# Substitutions in an antibody Fv against a DUF2249 domain-containing protein

The target is a DUF2249 domain-containing protein: MAQENIELSEKPGDSGCACGHHHVEFPELDVQQIPGEVRHATIFGALEAIQPGRGLIIRTTHDPIPLLQQLGQRHPGKYNMEYLERGPQQWRIQFTLA

The starting Fv, numbered sequentially along each chain: VH: EVQLVESGGGLVQPGGSLRLSCAASGFTSSSYLEHWVRQAPGKGLEWVASIHNHGDYTYYADSVKGRFTISADTSKNTAYLQMNSLRAEDTAVYYCARSGPSPHEYWGQGTLVTVSS VL: DIQMTQSPSSLSASVGDRVTITCRASQRPWFANSVAWYQQKPGKAPKLLIYSATTLASGVPSRFSGSRSGTDFTLTISSLQPEDFATYYCQQDDVIPPWTFGQGTKVEIK

The two are predicted to dock like this:
Amino acid sequence: MAQENIELSEKPGDSGCACGHHHVEFPELDVQQIPGEVRHATIFGALEAIQPGRGLIIRTTHDPIPLLQQLGQRHPGKYNMEYLERGPQQWRIQFTLA
Amino acid sequence: EVQLVESGGGLVQPGGSLRLSCAASGFTSSSYLEHWVRQAPGKGLEWVASIHNHGDYTYYADSVKGRFTISADTSKNTAYLQMNSLRAEDTAVYYCARSGPSPHEYWGQGTLVTVSS
Amino acid sequence: DIQMTQSPSSLSASVGDRVTITCRASQRPWFANSVAWYQQKPGKAPKLLIYSATTLASGVPSRFSGSRSGTDFTLTISSLQPEDFATYYCQQDDVIPPWTFGQGTKVEIK
């Protein structure tokens, strides 16, 4: 298999520049790698596990409007949400705690 | 170069109809939100309608529900706003806007709709 | 429905001044940072400045910034330039309609 099922992309630790700053990358969850039967539960479980100061990036092959509306309705006011990439090949959406 | 060009505005009597067009060029995304926003003379901005071209999502402000219909023709890269049962309070400059990497990133020049006896 | 109440409705300022405009949402959006800011000059279409409450749109000068505290959203211009005299609008742009705008703030030369 070219890649793992249910994969988080994260480079923990110090990736610092010459300036000495730390760059924090959030885990990235590829939705298409999650079996459809457990996709919804896996995504919501991962989002609900976000800790203060941390975040999660969801990667999809389309604009996931139903997912966003379900998340917002279920947890109104809990998250900040920002599109990092809006297609055409993939959508990347970042969530952090508000 | 990215461009949005509105057309179809004009003078119409109350109860009449107009169809506005928003022709797009220079866009690389196949999935986008198209918006109509209007501005009455001397007033602020008012969201009117939106369409997501993937999945048939359409949205309308309460003030226009049942009278306006938003649609898109992807083969012409053009969105439309069909306006029926027009009222004096619909008089405004109508802008189309389209999301890019950010929401409402690209705007057309606007087209004036005047509803008057 | 979320209403966006913008203040002040107008202000007079000089080149170089720090300008602050506030927009209050009547309730917290489902995604807390779902607010955008626009600049509009007479006879022109609006131009996006800030989205997601704090993120600067492409090509917008760094003197513009946005912030959020609860349901209060702020646009700041750190040093006003001659080209910044315009009307500014906030917009709630959450995942459900209506995507309402504030009433606008006119920034005029003093």
């Amino acid at each position: 298999m070219a890649q793992e099922n249910i994969e988080l992309s994260e480079k923990p630790g110090d990736s610092g520049c010459a300036c000495g700053h730390h760059h924090v990358e959030f885990p990235e969850l590829d939705v298409q790698q999650i079996p459809g039967e457990v996709r919804h539960a896996t995504i919501f479980g991962a989002l609900e596990a976000i800790q203060p100061g941390r975040g999660l990036i969801i990667r999809t092959t389309h604009d996931p409007i139903p997912l966003l509306q379900q998340l917002g309705q279920r947890h109104p006011g809990k998250y900040n949400m920002e599109y990092l990439e809006r297609g055409p090949q993939q959508w990347r959406i970042q969530f952090t705690l508000a | 170069e990215v461009q949005l060009v509105e057309s179809g505005g004009g003078l119409v009597q109350p109860g009449g109809s107009l169809r506005l067009s928003c022709a797009a060029s220079g866009f690389t995304s196949s999935s986008y939100l198209e918006h109509w926003v209007r501005q009455a003379p001397g007033k602020g901005l008012e969201w009117v309608a939106s369409i997501h071209n993937h999945g048939d999502y359409t949205y309308y402000a309460d003030s226009v529900k049942g009278r306006f219909t938003i649609s898109a023709d992807t083969s012409k890269n053009t969105a439309y706003l069909q306006m029926n049962s027009l009222r004096a309070e619909d008089t405004a400059v109508y802008y189309c806007a389209r999301s890019g990497p950010s929401p409402h990133e690209y705007w057309g020049q606007g087209t004036l709709v005047t509803v008057s006896s | 429905d979320i209403q966006m109440t913008q203040s002040p409705s107008s202000l007079s300022a000089s080149v170089g001044d720090r300008v602050t405009i506030t927009c209050r949402a009547s309730q917290r959006p489902w995604f807390a940072n779902s607010v955008a800011w626009y600049q509009q000059k007479p006879g022109k279409a609006p131009k996006l400045l800030i989205y997601s409450a704090t993120t600067l749109a492409s090509g917008v000068p760094s003197r513009f910034s946005g912030s959020r505290s609860g349901t209060d959203f702020t646009l700041t211009i750190s040093s006003l330039q001659p080209e910044d005299f315009a009307t500014y609008y906030c917009q709630q742009d959450d995942v459900i309609p209506p995507w309402t705008f504030g009433q606008g703030t006119k920034v005029e030369i003093k």

All structures and binding effects are computed rather than measured, and may be mistaken.

## 1. Heavy S30T/light F31I

With heavy S30T/light F31I, predicted affinity falls sharply, and the complex cannot be modelled reliably. Heavy Ser30 only grazes target Pro88, whereas light Phe31 in CDR-L1 nestles among target Leu68, Leu71, Gly72, Tyr79, Met81 and Phe95. Isoleucine probably fills this largely hydrophobic site poorly, although neither substitution is tested alone.

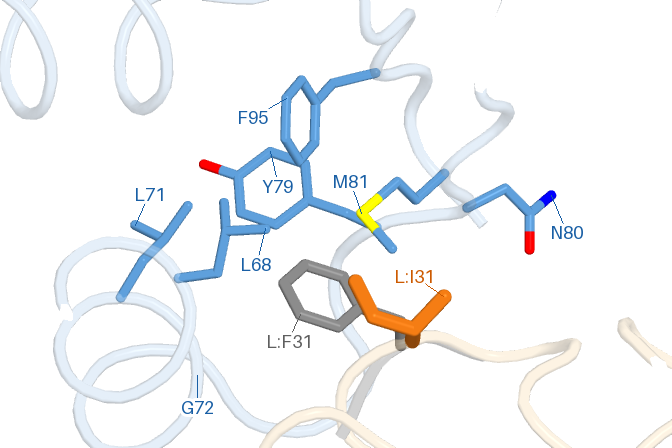
Light F31I, with the old side chain gray, the new one orange, and target residues including Leu68, Tyr79, Met81 and Phe95 blue. In every panel, a dashed line is a polar contact in that particular model; the text follows the consensus of the predictions, so the two can differ.

## 2. Heavy G55L

Heavy G55L is superior by the score to the starting design. Heavy Gly55 in CDR-H2 has no persistent contact, while leucine rests against target Ile65, plausibly helping by covering nonpolar surface. This becomes the best design so far.

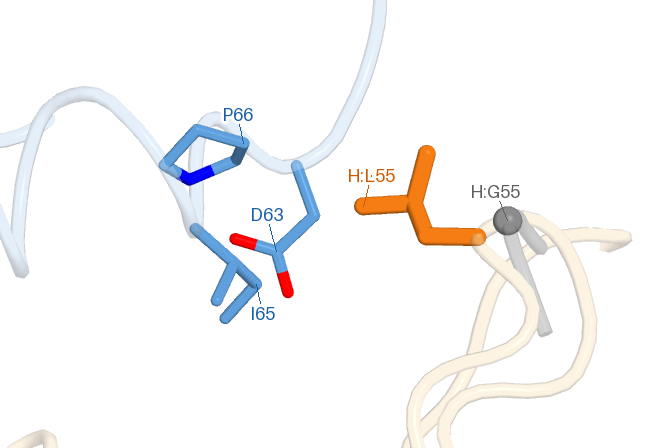
Heavy G55L with target Asp63, Ile65 and Pro66.

## 3. Heavy S99R/light V95L

Adding heavy S99R/light V95L gives a design inferior by the score, and both are dropped. Heavy Ser99 brushes target Arg86, and arginine presses a second positive charge against it. In CDR-L3, light Leu95 retains target Leu68 and reaches Met81, but loses valine's packing and backbone hydrogen bond with Gln69. Light Thr55 also loses its bond to target Glu82. Either repulsion or lost contacts could be responsible.

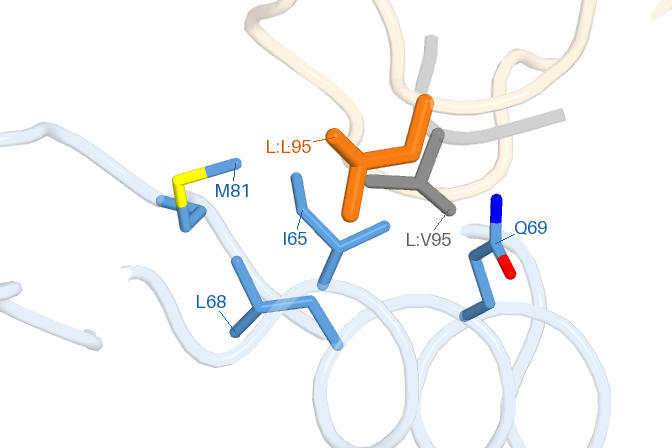
Light V95L with target Ile65, Leu68, Gln69 and Met81.

## 4. Light N33Y/Y51N

Light N33Y/Y51N is far inferior by the score and yields no dependable binding arrangement. Light Asn33 normally lies against target Asn80 and hydrogen-bonds to the Met81 backbone, while light Tyr51, in the framework, skims target Glu82. A bulky ring may not fit at position 33, but the two effects cannot be separated.

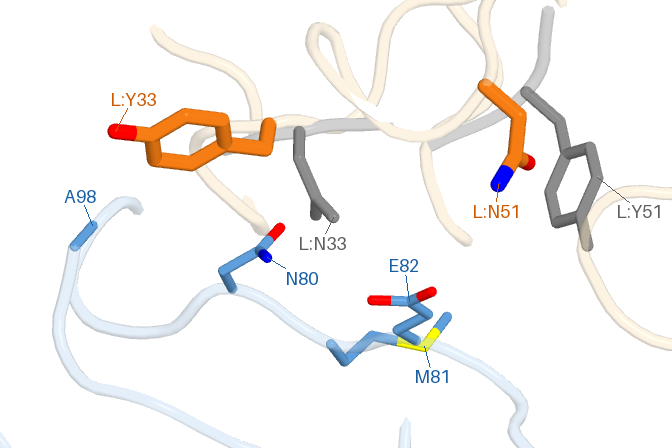
Light N33Y/Y51N with target Asn80, Met81, Glu82 and Ala98.

## 5. Light S52E

With light S52E, predicted affinity falls steeply. Light Ser52 in CDR-L2 sits against target Glu82, so glutamate brings two negative charges together. It gains a hydrogen bond to the target Tyr83 backbone, but light Thr55 and Val95 lose theirs to target Glu82 and Gln69. Repulsion likely outweighs the new bond.

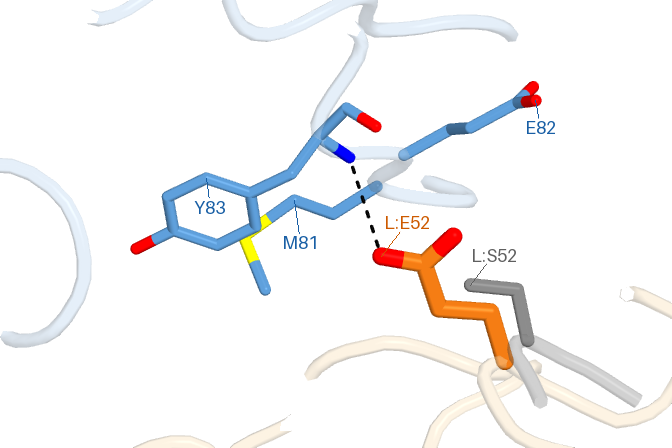
Light S52E with target Met81, Glu82 and Tyr83.

## 6. Heavy L55F/light Y51F

Heavy L55F/light Y51F leaves predicted affinity essentially unchanged. Heavy Phe55 extends leucine's contact with target Ile65 to His62 and Pro66, while light Phe51 gives up a marginal contact with target Glu82. Broader packing brings no net gain in this pair, so heavy Leu55 and light Tyr51 stay.

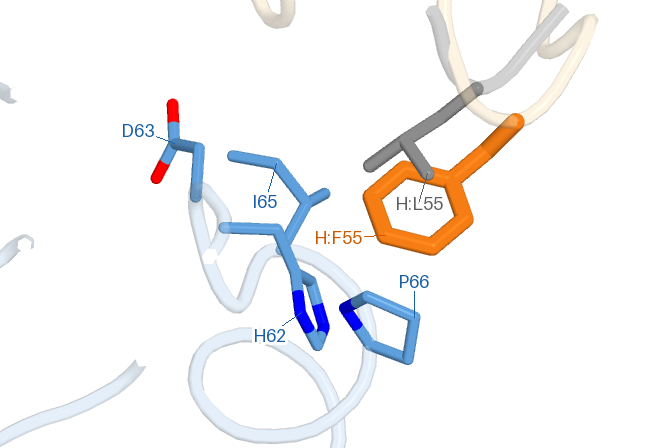
Heavy L55F with target His62, Asp63, Ile65 and Pro66.

## 7. Light Y51D

Light Y51D is inferior by the score. The faint contact with target Glu82 disappears, as does the backbone hydrogen bond from light Val95 to target Gln69. Phenylalanine also loses the Glu82 contact without evident cost, which suggests that the added negative charge or the missing ring matters more.

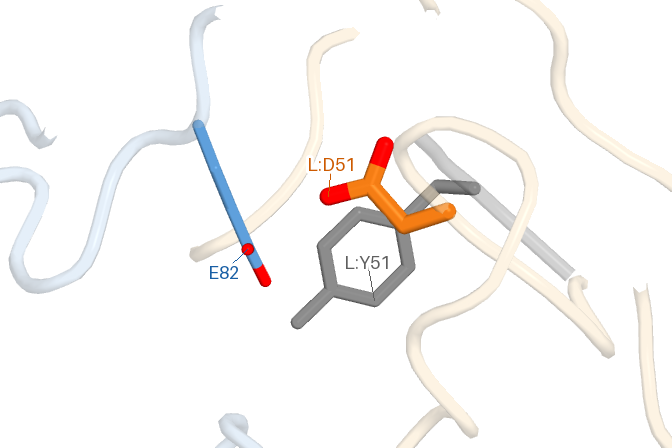
Light Y51D with target Glu82.

## 8. Light T55N

Light T55N is level by the score and is not retained. Asparagine, like threonine, hydrogen-bonds to target Glu82, although light Ser52 no longer touches that residue. Either small polar side chain appears adequate at this CDR-L2 position.

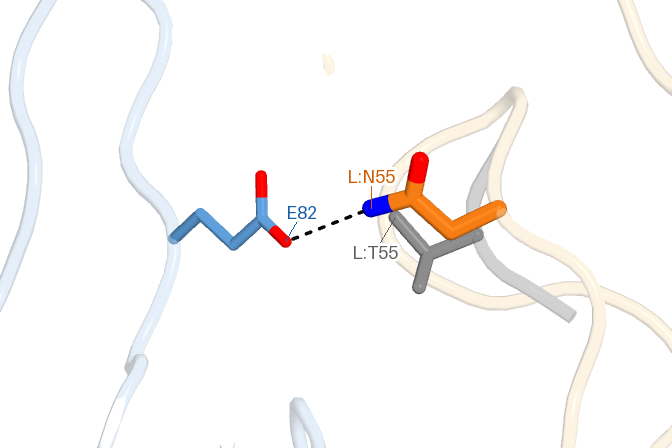
Light T55N with target Glu82.

## 9. Light N33S/I96L

With light N33S/I96L, predicted affinity falls greatly. Light Leu96 keeps isoleucine's contact with target Gln69, but light Ser33 scarcely reaches target Asn80 and Met81 and loses the bond to the latter's backbone. The Fv shifts, gaining heavy-chain contacts with target Arg86, Pro88 and Trp91 while giving up contacts at Ile65, Pro76 and Gly77. Serine's shorter reach is the likelier cause, though it is not isolated.

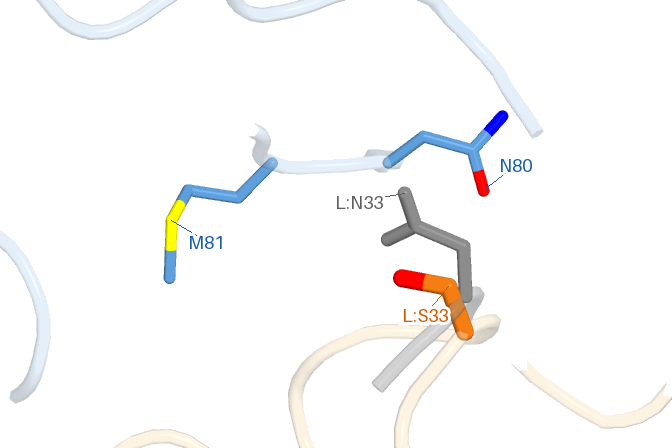
Light N33S with target Asn80 and Met81.

## 10. Heavy P103A/light V95G

Heavy P103A/light V95G is far inferior by the score. Light Gly95 has only glancing contacts where valine lies against target Leu68 and Gln69 and bonds to the latter. Heavy Ala103 loses proline's slight touch on target Arg86, and light Ser52 and Thr55 lose interactions with target Glu82. The missing valine side chain may explain the result, but both substitutions could also loosen their loops.

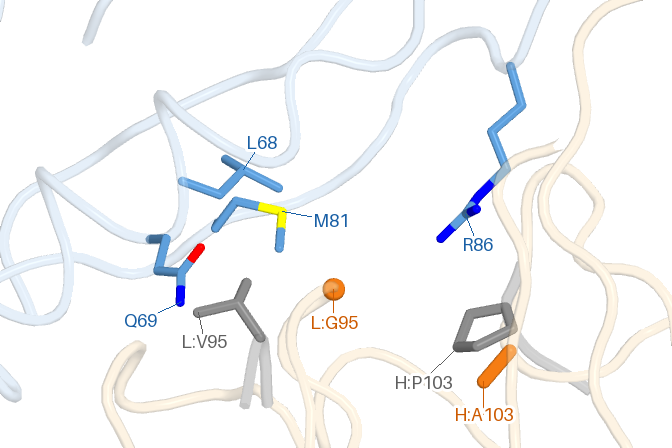
Light V95G/heavy P103A with target Leu68, Gln69, Met81 and Arg86.

## 11. Light W30T

With light W30T, predicted affinity falls. Light Trp30 in CDR-L1 covers target Gly72, Gln73 and Pro76, where a helix gives way to a loop. Threonine preserves the backbone hydrogen bond with target Gly77 but packs against Gly72 alone, and light Phe31 loses its own contact with that glycine. Threonine seems too small to span the patch.

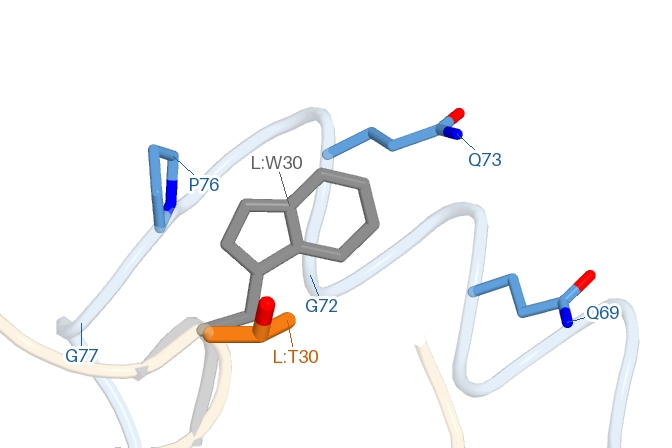
Light W30T with target Gly72, Gln73, Pro76 and Gly77.

## 12. Heavy Y57D/light W30L

With heavy Y57D/light W30L, predicted affinity rises, and both join heavy G55L in the best design so far. Light Leu30 keeps tryptophan's contacts with target Gly72, Gln73, Pro76 and Gly77, so an aromatic ring appears unnecessary. Heavy Asp57 abandons tyrosine's packing against target Ile65. The contacts do not explain the gain, and neither substitution can be credited alone.

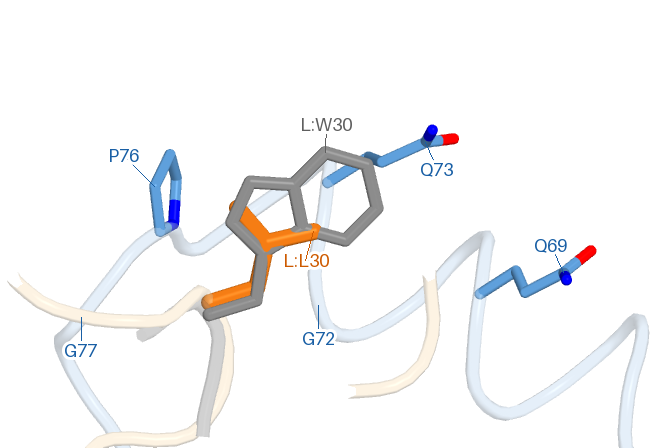
Light W30L with target Gly72, Gln73, Pro76 and Gly77.

## 13. Light N33T

Light N33T is far inferior by the score. Threonine still meets target Asn80 but lacks the hydrogen bond to the Met81 backbone. The Fv moves, and light Arg28 loses its bond to the target Gly77 backbone. This single substitution suggests that asparagine's amide helps hold CDR-L1 in register with the target strand.

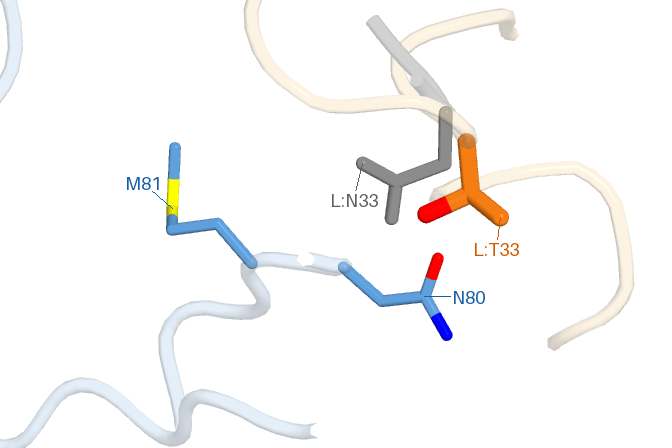
Light N33T with target Asn80 and Met81.

## 14. Heavy L33F/D57L

Heavy L33F/D57L is superior by the score and is carried forward. Heavy Phe33 in CDR-H1 keeps leucine's contact with target Ile65, and heavy Leu57 reaches that residue where aspartate does not. Heavy Leu55, by now resting on target Pro66, returns to Ile65 as heavy His52 leaves it. A hydrophobic cluster around target Ile65 plausibly underlies the gain, though each substitution's share is unknown.

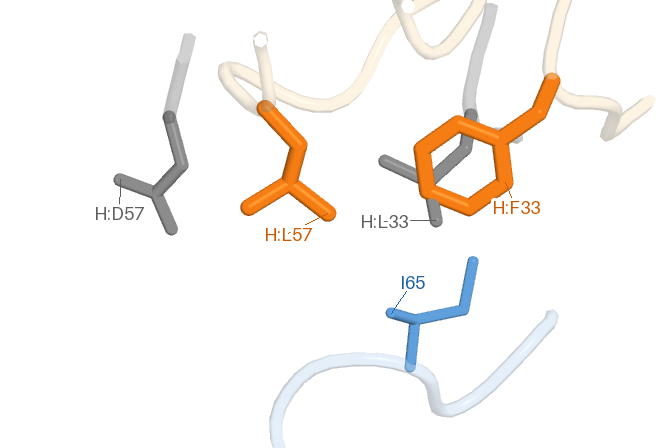
Heavy L33F/D57L with target Ile65.

## 15. Heavy H104G/light T55R

Heavy H104G/light T55R leaves predicted affinity about the same and is not adopted. Neither residue at heavy position 104 engages the target steadily. Light Arg55 replaces threonine's hydrogen bond to target Glu82 with a salt bridge, and light Pro29 gains a backbone bond with target Gly77. Losses may offset these gains: heavy Tyr59 and light Val95 stop bonding to target Gln69, and light Leu30 leaves target Pro76.

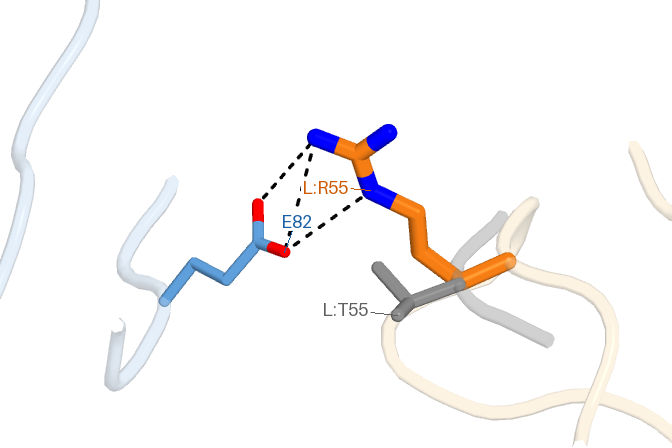
Light T55R with target Glu82.

## 16. Heavy F33W/light P29V

Heavy F33W/light P29V is inferior by the score. Heavy Trp33 still contacts target Ile65, and light Val29 forms a backbone hydrogen bond with target Gly77, which proline only grazes. These contacts leave the decline unexplained, though tryptophan's bulk or the loss of proline's rigidity might contribute.

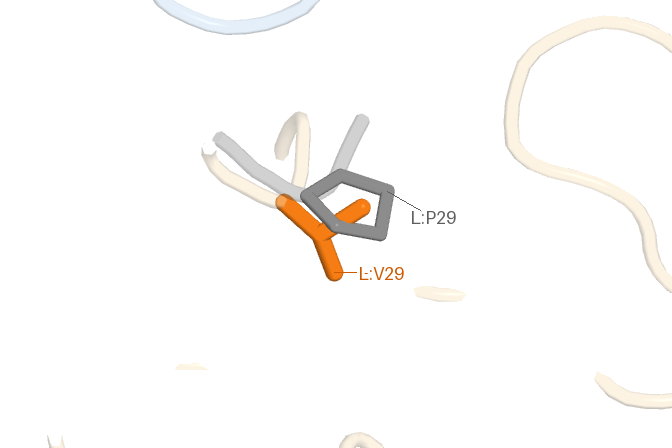
Light P29V, with no target residue near enough to be drawn.

## 17. Heavy G100E/light N33T

With heavy G100E/light N33T, predicted affinity falls sharply. In CDR-H3, heavy Glu100 loses glycine's slight contact with target Arg86, while heavy Pro101 settles against that arginine. Light Thr33 again keeps target Asn80 but misses the Met81 backbone. Light N33T alone causes a large fall, so it may suffice here, leaving the effect of heavy G100E unresolved.

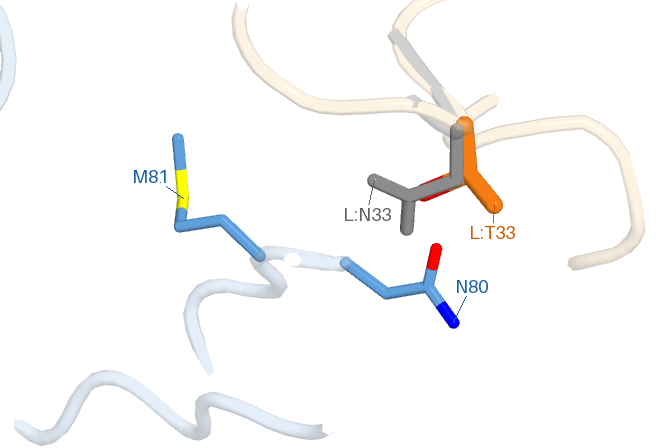
Light N33T with target Asn80 and Met81.

## Final design and predicted preferences

Design 14 is the best overall, carrying heavy L33F/G55L/Y57L and light W30L. It is far superior by the score to the starting Fv, and its interface is modelled with confidence.

Its sequence: VH: EVQLVESGGGLVQPGGSLRLSCAASGFTSSSYFEHWVRQAPGKGLEWVASIHNHLDLTYYADSVKGRFTISADTSKNTAYLQMNSLRAEDTAVYYCARSGPSPHEYWGQGTLVTVSS VL: DIQMTQSPSSLSASVGDRVTITCRASQRPLFANSVAWYQQKPGKAPKLLIYSATTLASGVPSRFSGSRSGTDFTLTISSLQPEDFATYYCQQDDVIPPWTFGQGTKVEIK

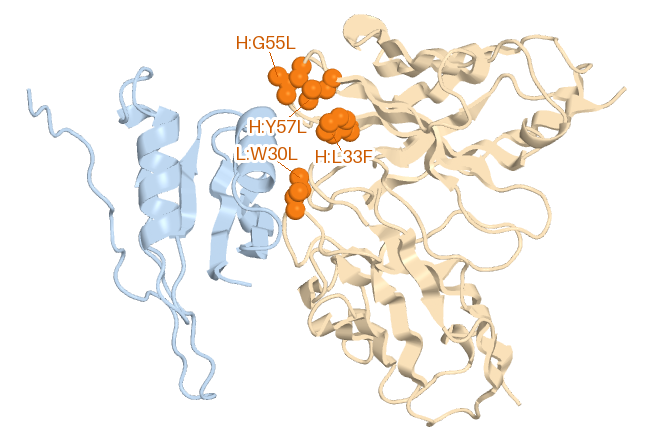
The final complex, with the target pale blue, the Fv pale orange and side chains that differ from the start as orange spheres.

The predictions favor a CDR-L1 that fits both the target's backbone and its nonpolar surface. This means light Asn33 bonding to the target Met81 backbone, light Leu30 spanning target Gly72, Gln73 and Pro76, and probably aromatic light Phe31 between the helix and strands. They also favor hydrophobic heavy Phe33, Leu55 and Leu57 around target Ile65 and, on evidence from paired substitutions, light Val95 beside target Leu68 and Gln69. A hydrogen-bond donor at light position 55 suits target Glu82, with no evident benefit from a salt bridge.

The changes to avoid, by these predictions, are replacing light Asn33, shrinking light position 30 to threonine, and placing acids at light positions 51 or 52, near target Glu82. Less certainly, the same holds for arginine at heavy position 99, beside target Arg86.